# Fitting a nanobody to an archaeal nucleotidyltransferase domain protein

The target was a nucleotidyltransferase domain-containing protein from Archaea, and the binder was a nanobody (VHH).

Target sequence: MQKLSIALLKKKLPRYPHLSELEIFVMRIKKEDPEFIMLYGSLARGNYTQFSDIDVLCVFNQEFKTPRERFLKAYRCSDGLVQTKTYSLTEFQKNIENGNSFLLKIIAEGFILLSKIPDKKIKKWIELGKINSHIAYFAPY

Starting nanobody: QLQLVESGGGLVQAGGSMRLSCAASRNIELFQLGWHRQAPGKQRELVAKIGNKVTVYADSVKGRFTISRDNTKNTVYLQMNSLKVEDTAVYYCAARDLFLGDSYWGQGTQVTVSS

Predicted starting complex, target first:
């Protein structure tokens, strides 16, 4: 779990030509008062191409009427290259604590761009999630 | 469910121009659209893609090809200028539903560039 500025991210991804789209996205989404924004996917793993989309996880302290409304909350800040996956804060915590493999993987691999959630709190959720996923898969061994 | 139908392909002389169209069966507002091509004996490759406003091009076509979209007509276009023999391929329209994640492909249209 690593925090990076856009400037440091540009140094880390020198062959990716579209990081300005992420910078624009971050400036816009800050106005929506997000709880947590994380870069994940091929850019975070380092196995990107010049054609890669920019995958971003977005968390808001808000409940949504529909999955479409939740998606649009973040995606309206994108010009089409930033691809968003959005959670309410409640569902973000619940899925991590329950051992959701996707979230545990991307939090381990990803770069935090913005967070209102204390690192200590996220770490507690992750530890419970690892226990719950281990009990489900590896308890007999 | 989304259907995509390409049109506008055919035979053209090197240095010429051609415009491909792709008609979608419903609203494309929340789709990323693109054009791919496959030359004989080669793997299919991305030519261009477009989100709301941002476009990405393969290096081999940059400056010669322009992707655009008209959401009111549910149509995506590929304007191809300064055509080369190497541009000869079947061109496929593609769409990805950004909300649901599903991908859709057209049947393809042949573009042949003669010297």
């Amino acid at each position: 779990m690593q925090k990076l500025s856009i400037a440091l991210l540009k140094k880390k991804l020198p062959r990716y030509p579209h990081l300005s789209e992420l910078e624009i996205f971050v400036m816009r989404i800050k106005k929506e008062d997000p709880e947590f924004i994380m870069l994940y996917g091929s850019l975070a793993r380092g196995n990107y191409t010049q054609f890669s989309d920019i995958d971003v996880l977005c968390v808001f302290n808000q409940e949504f009427k529909t999955p479409r409304e939740r998606f649009l909350k973040a995606y309206r800040c994108s010009d089409g290259l930033v691809q968003t996956k959005t959670y309410s804060l409640t569902e973000f915590q619940k899925n991590i604590e329950n051992g959701n493999s996707f979230l545990l993987k991307i939090i381990a691999e990803g770069f935090i761009l913005l967070s209102k959630i204390p690192d200590k709190k996220i770490k507690k959720w992750i530890e419970l999630g690892k226990i719950n996923s281990h009990i489900a898969y590896f308890a007999p061994y | 469910q989304l259907q995509l139908v390409e049109s506008g392909g055919g035979l053209v002389q090197a240095g010429g121009s051609m415009r491909l169209s792709c008609a979608a069966s419903r609203n494309i507002e929340l789709f990323q659209l693109g054009w791919h091509r496959q030359a004989p004996g080669k793997q299919r490759e991305l030519v261009a893609k477009i989100g709301n406003k941002v476009t990405v091009y393969a290096d081999s076509v940059k400056g010669r090809f322009t992707i655009s979209r008209d959401n009111t007509k549910n149509t995506v276009y590929l304007q191809m200028n300064s055509l080369k023999v190497e541009d000869t391929a079947v061109y496929y329209c593609a769409a990805r539903d950004l909300f649901l994640g599903d991908s859709y492909w057209g049947q393809g249209t042949q573009v042949t560039v003669s010297s």

The target's site combined a helical face (P67, R68, F71, L72, Y75), the loop after it (S78 to L81) and a second loop (Q50 to D53), with H18 and E21 nearby. Numbering runs sequentially along each chain and follows no antibody scheme.

All structures and outcomes here were computed, so they are plausible predictions that no measurement has checked. Each variant was made from the best design so far, the incumbent, and compared with it.

## 1. N52S

The CDR2 mutation N52S left predicted affinity about level, and the incumbent stayed. Asparagine had hydrogen-bonded to the backbone of target S78. Serine bonded to the backbone of target D79 instead and kept the main-chain bond to that residue, so one small polar group apparently stood in for another. Binder D59 lost its bond to target Q50.

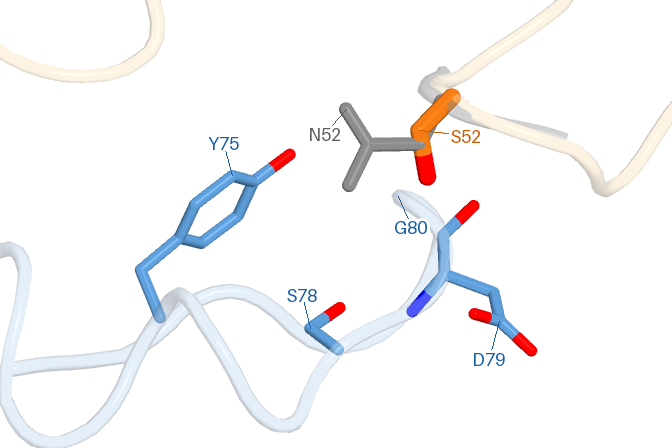
N52S beside target S78 and D79, with the old side chain gray, the new one orange and target residues blue. Here and below, any dashes link polar atoms that lie close in one sampled model; the text goes by what most predictions agree on, which may be fewer bonds.

## 2. V54R

Predicted affinity fell sharply with V54R in CDR2. Valine had rested against target E21, D79 and L81, with a main-chain hydrogen bond to D79. The variant could not be placed reliably on the target. Although the acidic neighbors might seem to invite arginine, its bulk was probably too great.

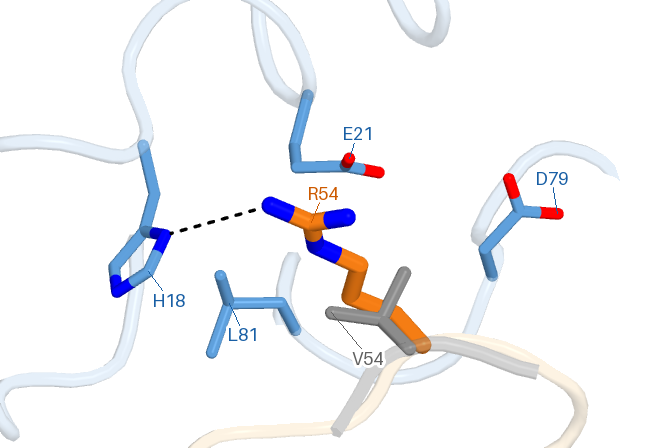
V54R among target H18, E21, D79 and L81.

## 3. N52M

N52M was strongly disfavored by the calculation. No dependable model of the complex emerged, leaving the new contacts unknown. Methionine's side chain cannot donate the hydrogen bond that asparagine made to the backbone of target S78, and a greasy group may have been a poor match for this polar spot.

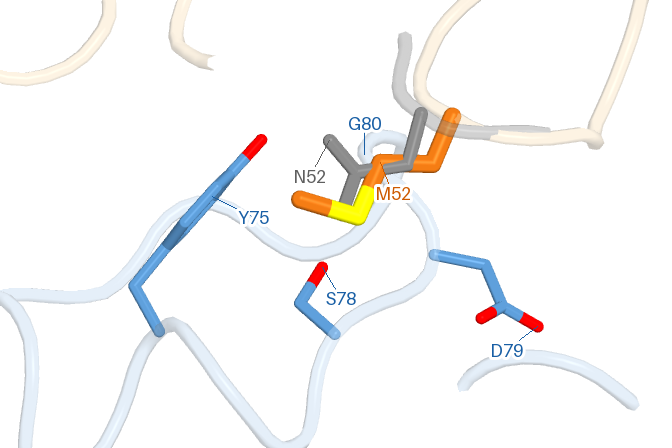
N52M near target Y75, S78 and D79.

## 4. K53N

With K53N in CDR2, predicted affinity was essentially unchanged, and the mutation was not kept. Lysine had lain against target D79 and bonded to it backbone to backbone, whereas asparagine only grazed it. Binder V54 also lost its main-chain bond to that residue. The contacts did not explain why these losses cost so little.

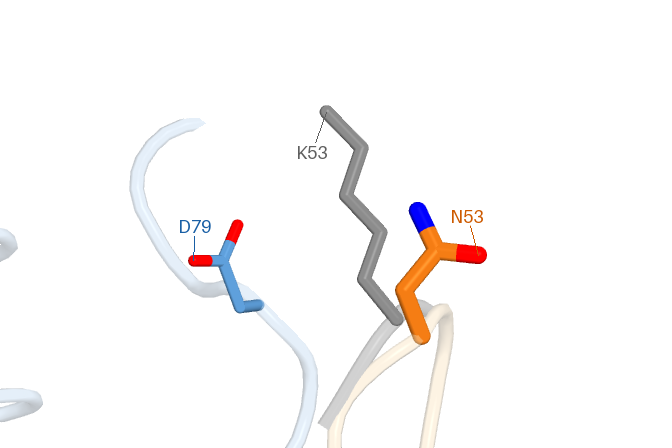
K53N next to target D79.

## 5. N52R

N52R raised predicted affinity, and this variant became the incumbent. Arginine preserved asparagine's bonds to the backbone of target S78 and D79, added one to the backbone of target Y75, and leaned against target R76. Its long side chain, tipped with hydrogen-bond donors, probably reached carbonyls at the helix end that asparagine could not. The gain came despite binder D59 losing its bond to target Q50.

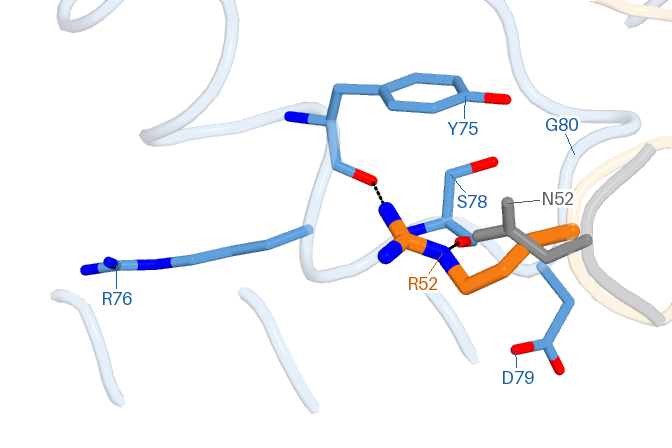
N52R with target Y75, R76, S78 and D79.

## 6. F99M

The calculation favored F99M in CDR3, and it was carried forward alongside R52. Methionine touched target P67, R68 and F71, just as phenylalanine had. A flexible chain may have settled against this helix more easily than a rigid ring. Elsewhere, binder L98 reached target F71 and binder D59 regained target Q50, while binder L30 and V56 lost touch with target L72 and H18, respectively.

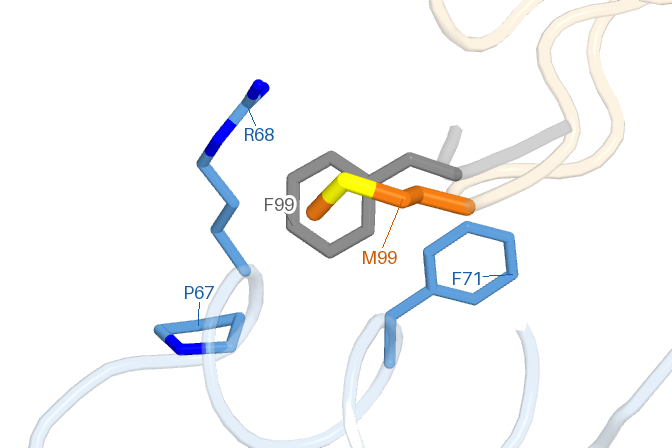
F99M against target P67, R68 and F71.

## 7. V54A

Predicted affinity rose with V54A, which joined R52 and M99 in the incumbent. Alanine gave up valine's contacts with target E21 and L81 but stayed against target D79, its main-chain bond intact. Binder R52 now nestled against target Y75, and binder V56 against target H18 and L81. A smaller side chain plausibly let CDR2 sit closer, which would also fit the result for V54R.

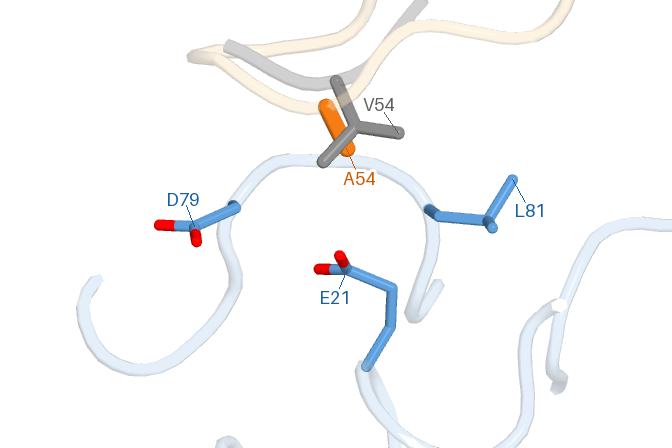
V54A near target E21, D79 and L81.

## 8. M99W

M99W lowered predicted affinity, so methionine stayed. Tryptophan met the same target residues, P67, R68 and F71, but its surroundings shifted. Binder E29 lost a salt bridge to target R68, binder L30 exchanged target R68 for Y75, and binder R52 slipped off that tyrosine. The large ring may have displaced the neighboring loops.

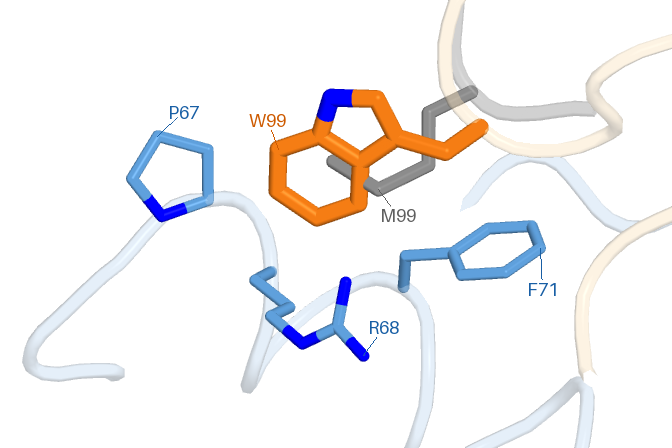
M99W beside target P67, R68 and F71.

## 9. R52G

R52G was disfavored by the calculation. Glycine retained the main-chain bond to target D79 but lost arginine's contact with target Y75 and its bonds to the backbone of target R76 and S78. This suggested that the side chain contributed something beyond the pairing of the backbones.

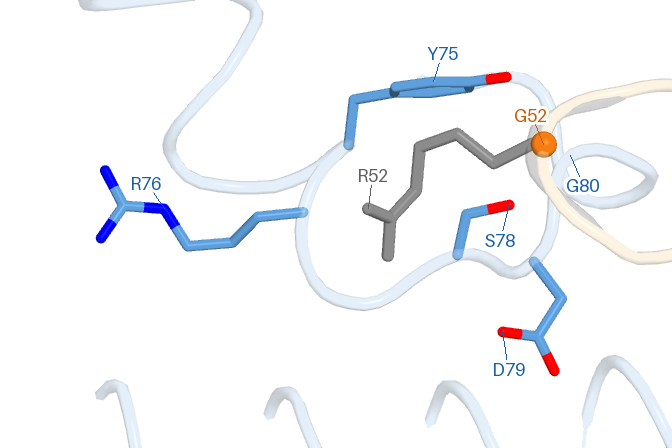
R52G with target Y75, R76, S78 and D79.

## 10. V56Q

The CDR2 mutation V56Q brought a steep fall in predicted affinity. Valine had been tucked against target H18, F51 and L81. Glutamine still touched L81 and formed hydrogen bonds to target H18 and the backbone of target Q50, but no longer met F51. The new polar bonds apparently could not repay the loss of nonpolar contact and the cost of stripping water from an amide.

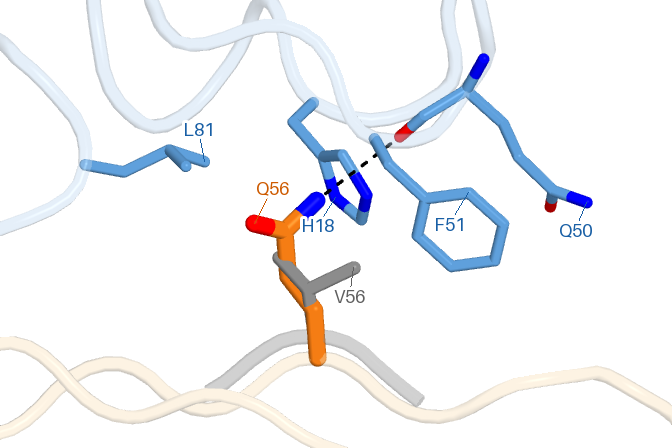
V56Q among target H18, Q50, F51 and L81.

## 11. R52I

The calculation heavily disfavored R52I. Isoleucine kept only the contact with target Y75, and even the main-chain bond to target D79 disappeared. Since glycine had cost less, the missing arginine was unlikely to be the whole story. As with methionine, a nonpolar group probably sat badly against the target's polar backbone.

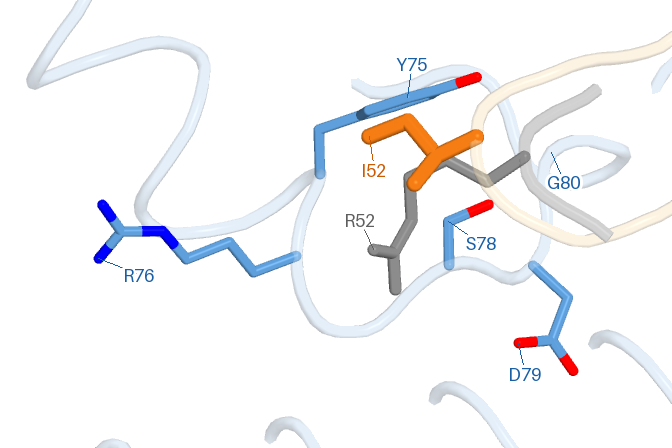
R52I near target Y75, R76, S78 and D79.

## 12. L30D

Predicted affinity fell with L30D in CDR1. Leucine had lain against target R68 and F71, and aspartate formed a salt bridge with the former while still touching the latter. A carboxylate is a poor partner for a phenyl ring, so the new charge pair was probably worth less than leucine's hydrophobic surface.

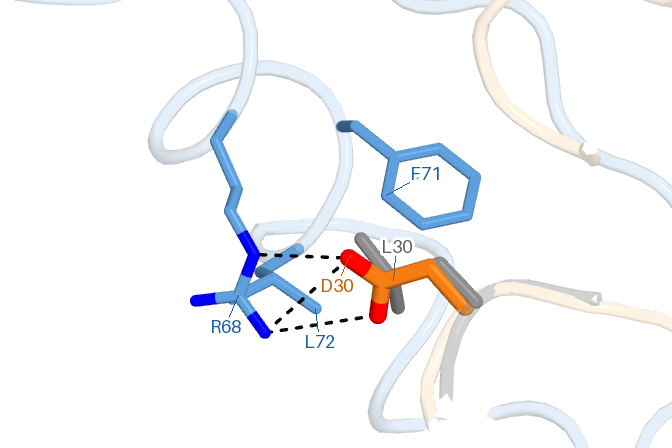
L30D beside target R68, F71 and L72.

## 13. M99Y

M99Y was disfavored relative to the incumbent. Tyrosine retained methionine's contacts with target P67, R68 and F71, and binder L98 gained target Q83, but binder E29 and L30 both lost their hold on target R68. Phenylalanine, tryptophan and tyrosine had now all ranked below methionine, suggesting that rings fitted this patch less well.

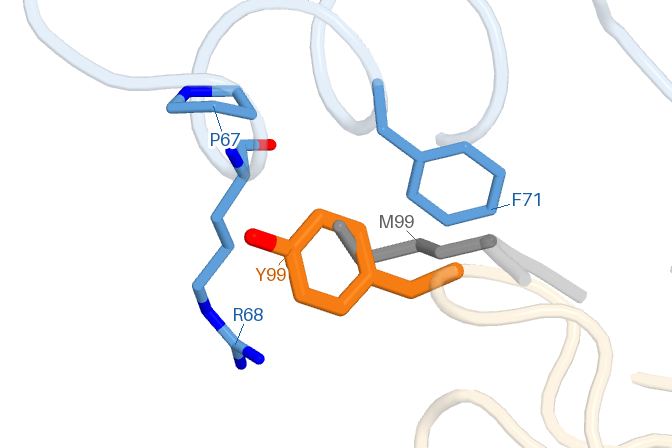
M99Y against target P67, R68 and F71.

## 14. G51N

With G51N in CDR2, predicted affinity fell a long way. Glycine had only brushed target D79 and G80, whereas asparagine hydrogen-bonded to target Y75 and the G80 backbone. Binder R52 and A54 gained contacts too, but R52 lost its bonds to the backbone of target R76 and D79, and binder Q32 lost its bond to target D53. Making room for a side chain seemingly disturbed a better arrangement.

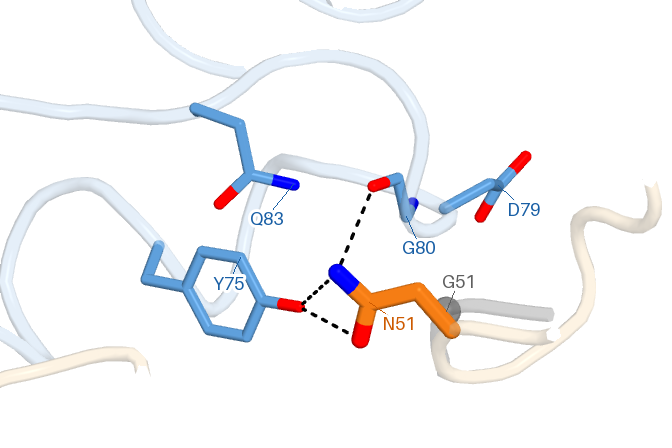
G51N among target Y75, D79, G80 and Q83.

## 15. R52H

R52H reduced predicted affinity. Histidine stayed against target D79 and kept the main-chain bond there, but lacked arginine's contacts with target Y75, R76 and S78. Binder L30 also came away from target R68 and F71. Though polar, histidine was probably too short to do arginine's job.

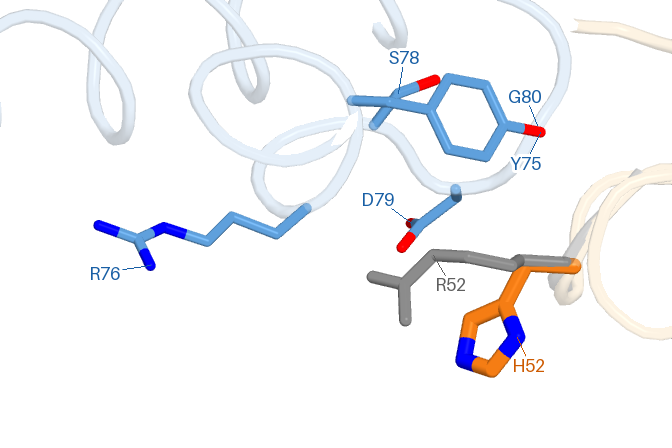
R52H with target Y75, R76, S78 and D79.

## 16. E29D

The calculation was indifferent to E29D in CDR1, and the incumbent kept glutamate. The shorter aspartate lost the salt bridge to target R68 and found no lasting partner on the target. That bridge therefore seemed to contribute little, as is common for charge pairs exposed to water.

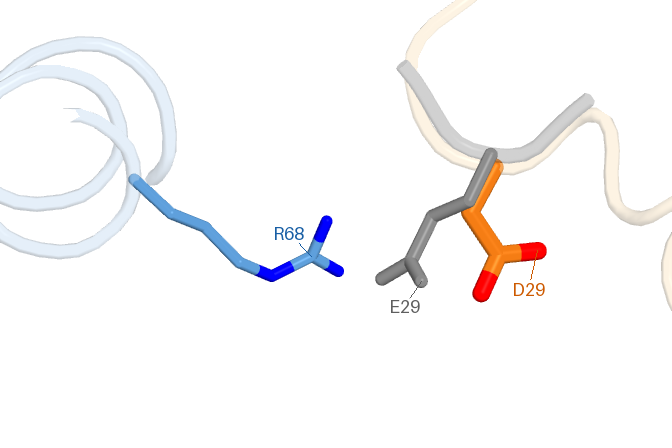
E29D near target R68.

## 17. M99D

Predicted affinity dropped steeply with M99D. Of methionine's target partners, P67, R68 and F71, aspartate retained only F71. Binder L30 gained target L72, but binder E29 lost its salt bridge and binder R52 its bond to target R76. Despite the target's nearby arginine, this patch appeared to need nonpolar surface that a short acid could not supply.

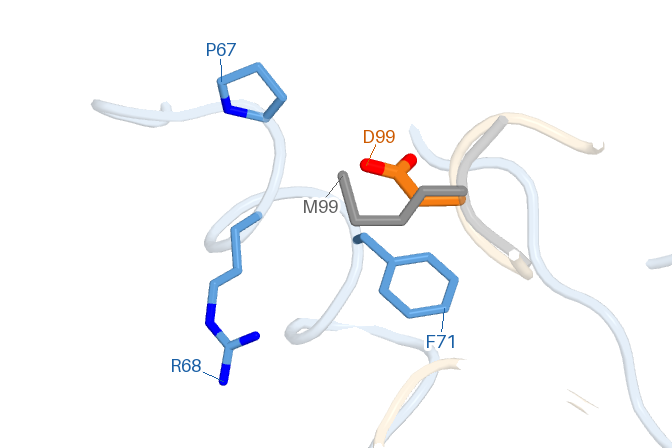
M99D beside target P67, R68 and F71.

## 18. V56M

The calculation disfavored V56M. Methionine touched target H18, F51 and L81 as valine had, while binder A54 gained target L81 and binder R52 lost target Y75. The extra length may have nudged CDR2 out of place, although this nonpolar replacement cost less than glutamine had.

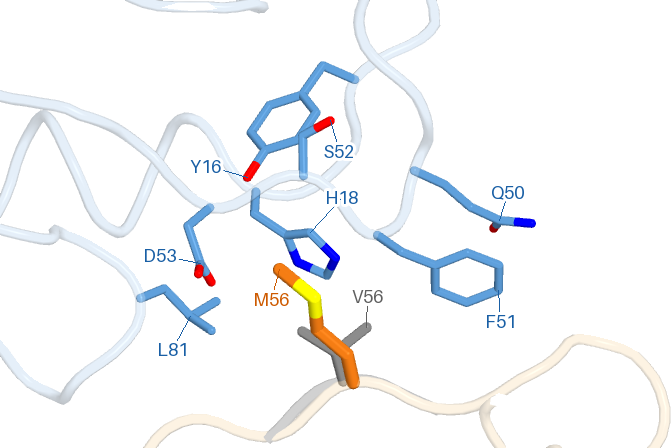
V56M among target H18, F51, L81 and their neighbors.

## The best design

The best design was variant 7, carrying N52R, V54A and F99M. Its predicted affinity was far above that of the start, and its interface was modelled with confidence.

Final nanobody: QLQLVESGGGLVQAGGSMRLSCAASRNIELFQLGWHRQAPGKQRELVAKIGRKATVYADSVKGRFTISRDNTKNTVYLQMNSLKVEDTAVYYCAARDLMLGDSYWGQGTQVTVSS

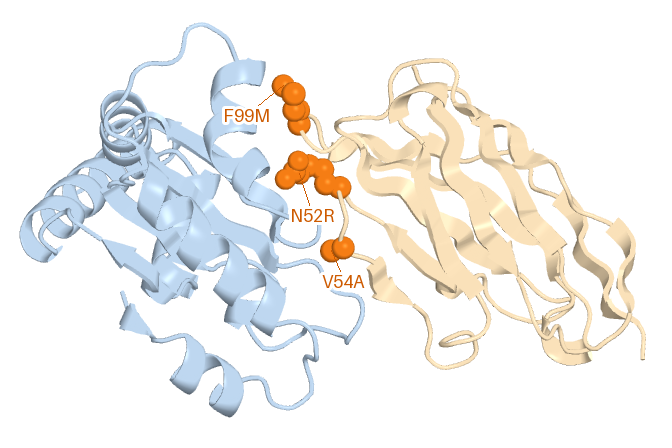
The whole final complex, with the target pale blue, the binder pale orange and the side chains that differ from the start as orange spheres.

## What this target wants from a binder

The predictions favored a CDR2 whose backbone, at binder positions 52 to 54, paired with target D79. They preferred glycine at 51 and alanine at 54, probably for their small size, and arginine at 52 to reach the backbone of target R76 and S78. Compact, nonpolar valine at binder 56 suited target H18, F51 and L81.

Against the target helix around F71, they favored nonpolar side chains without rings: methionine at binder 99 and leucine at 30, with L98 alongside. In the final model, binder Q32, K49 and R96 also engaged target D53, and binder L46 and A58 covered target F51, although neither these positions nor L98 were varied. Binder 29 and 53 each tolerated the one replacement tried.

The predictions argued against nonpolar residues at binder 52, added bulk at 51 or 54, longer or polar side chains at 56, aromatic rings at 99, and acids at 30 or 99. A new hydrogen bond or salt bridge did not raise predicted affinity when it came at the expense of nonpolar contact or the CDR2 backbone pairing.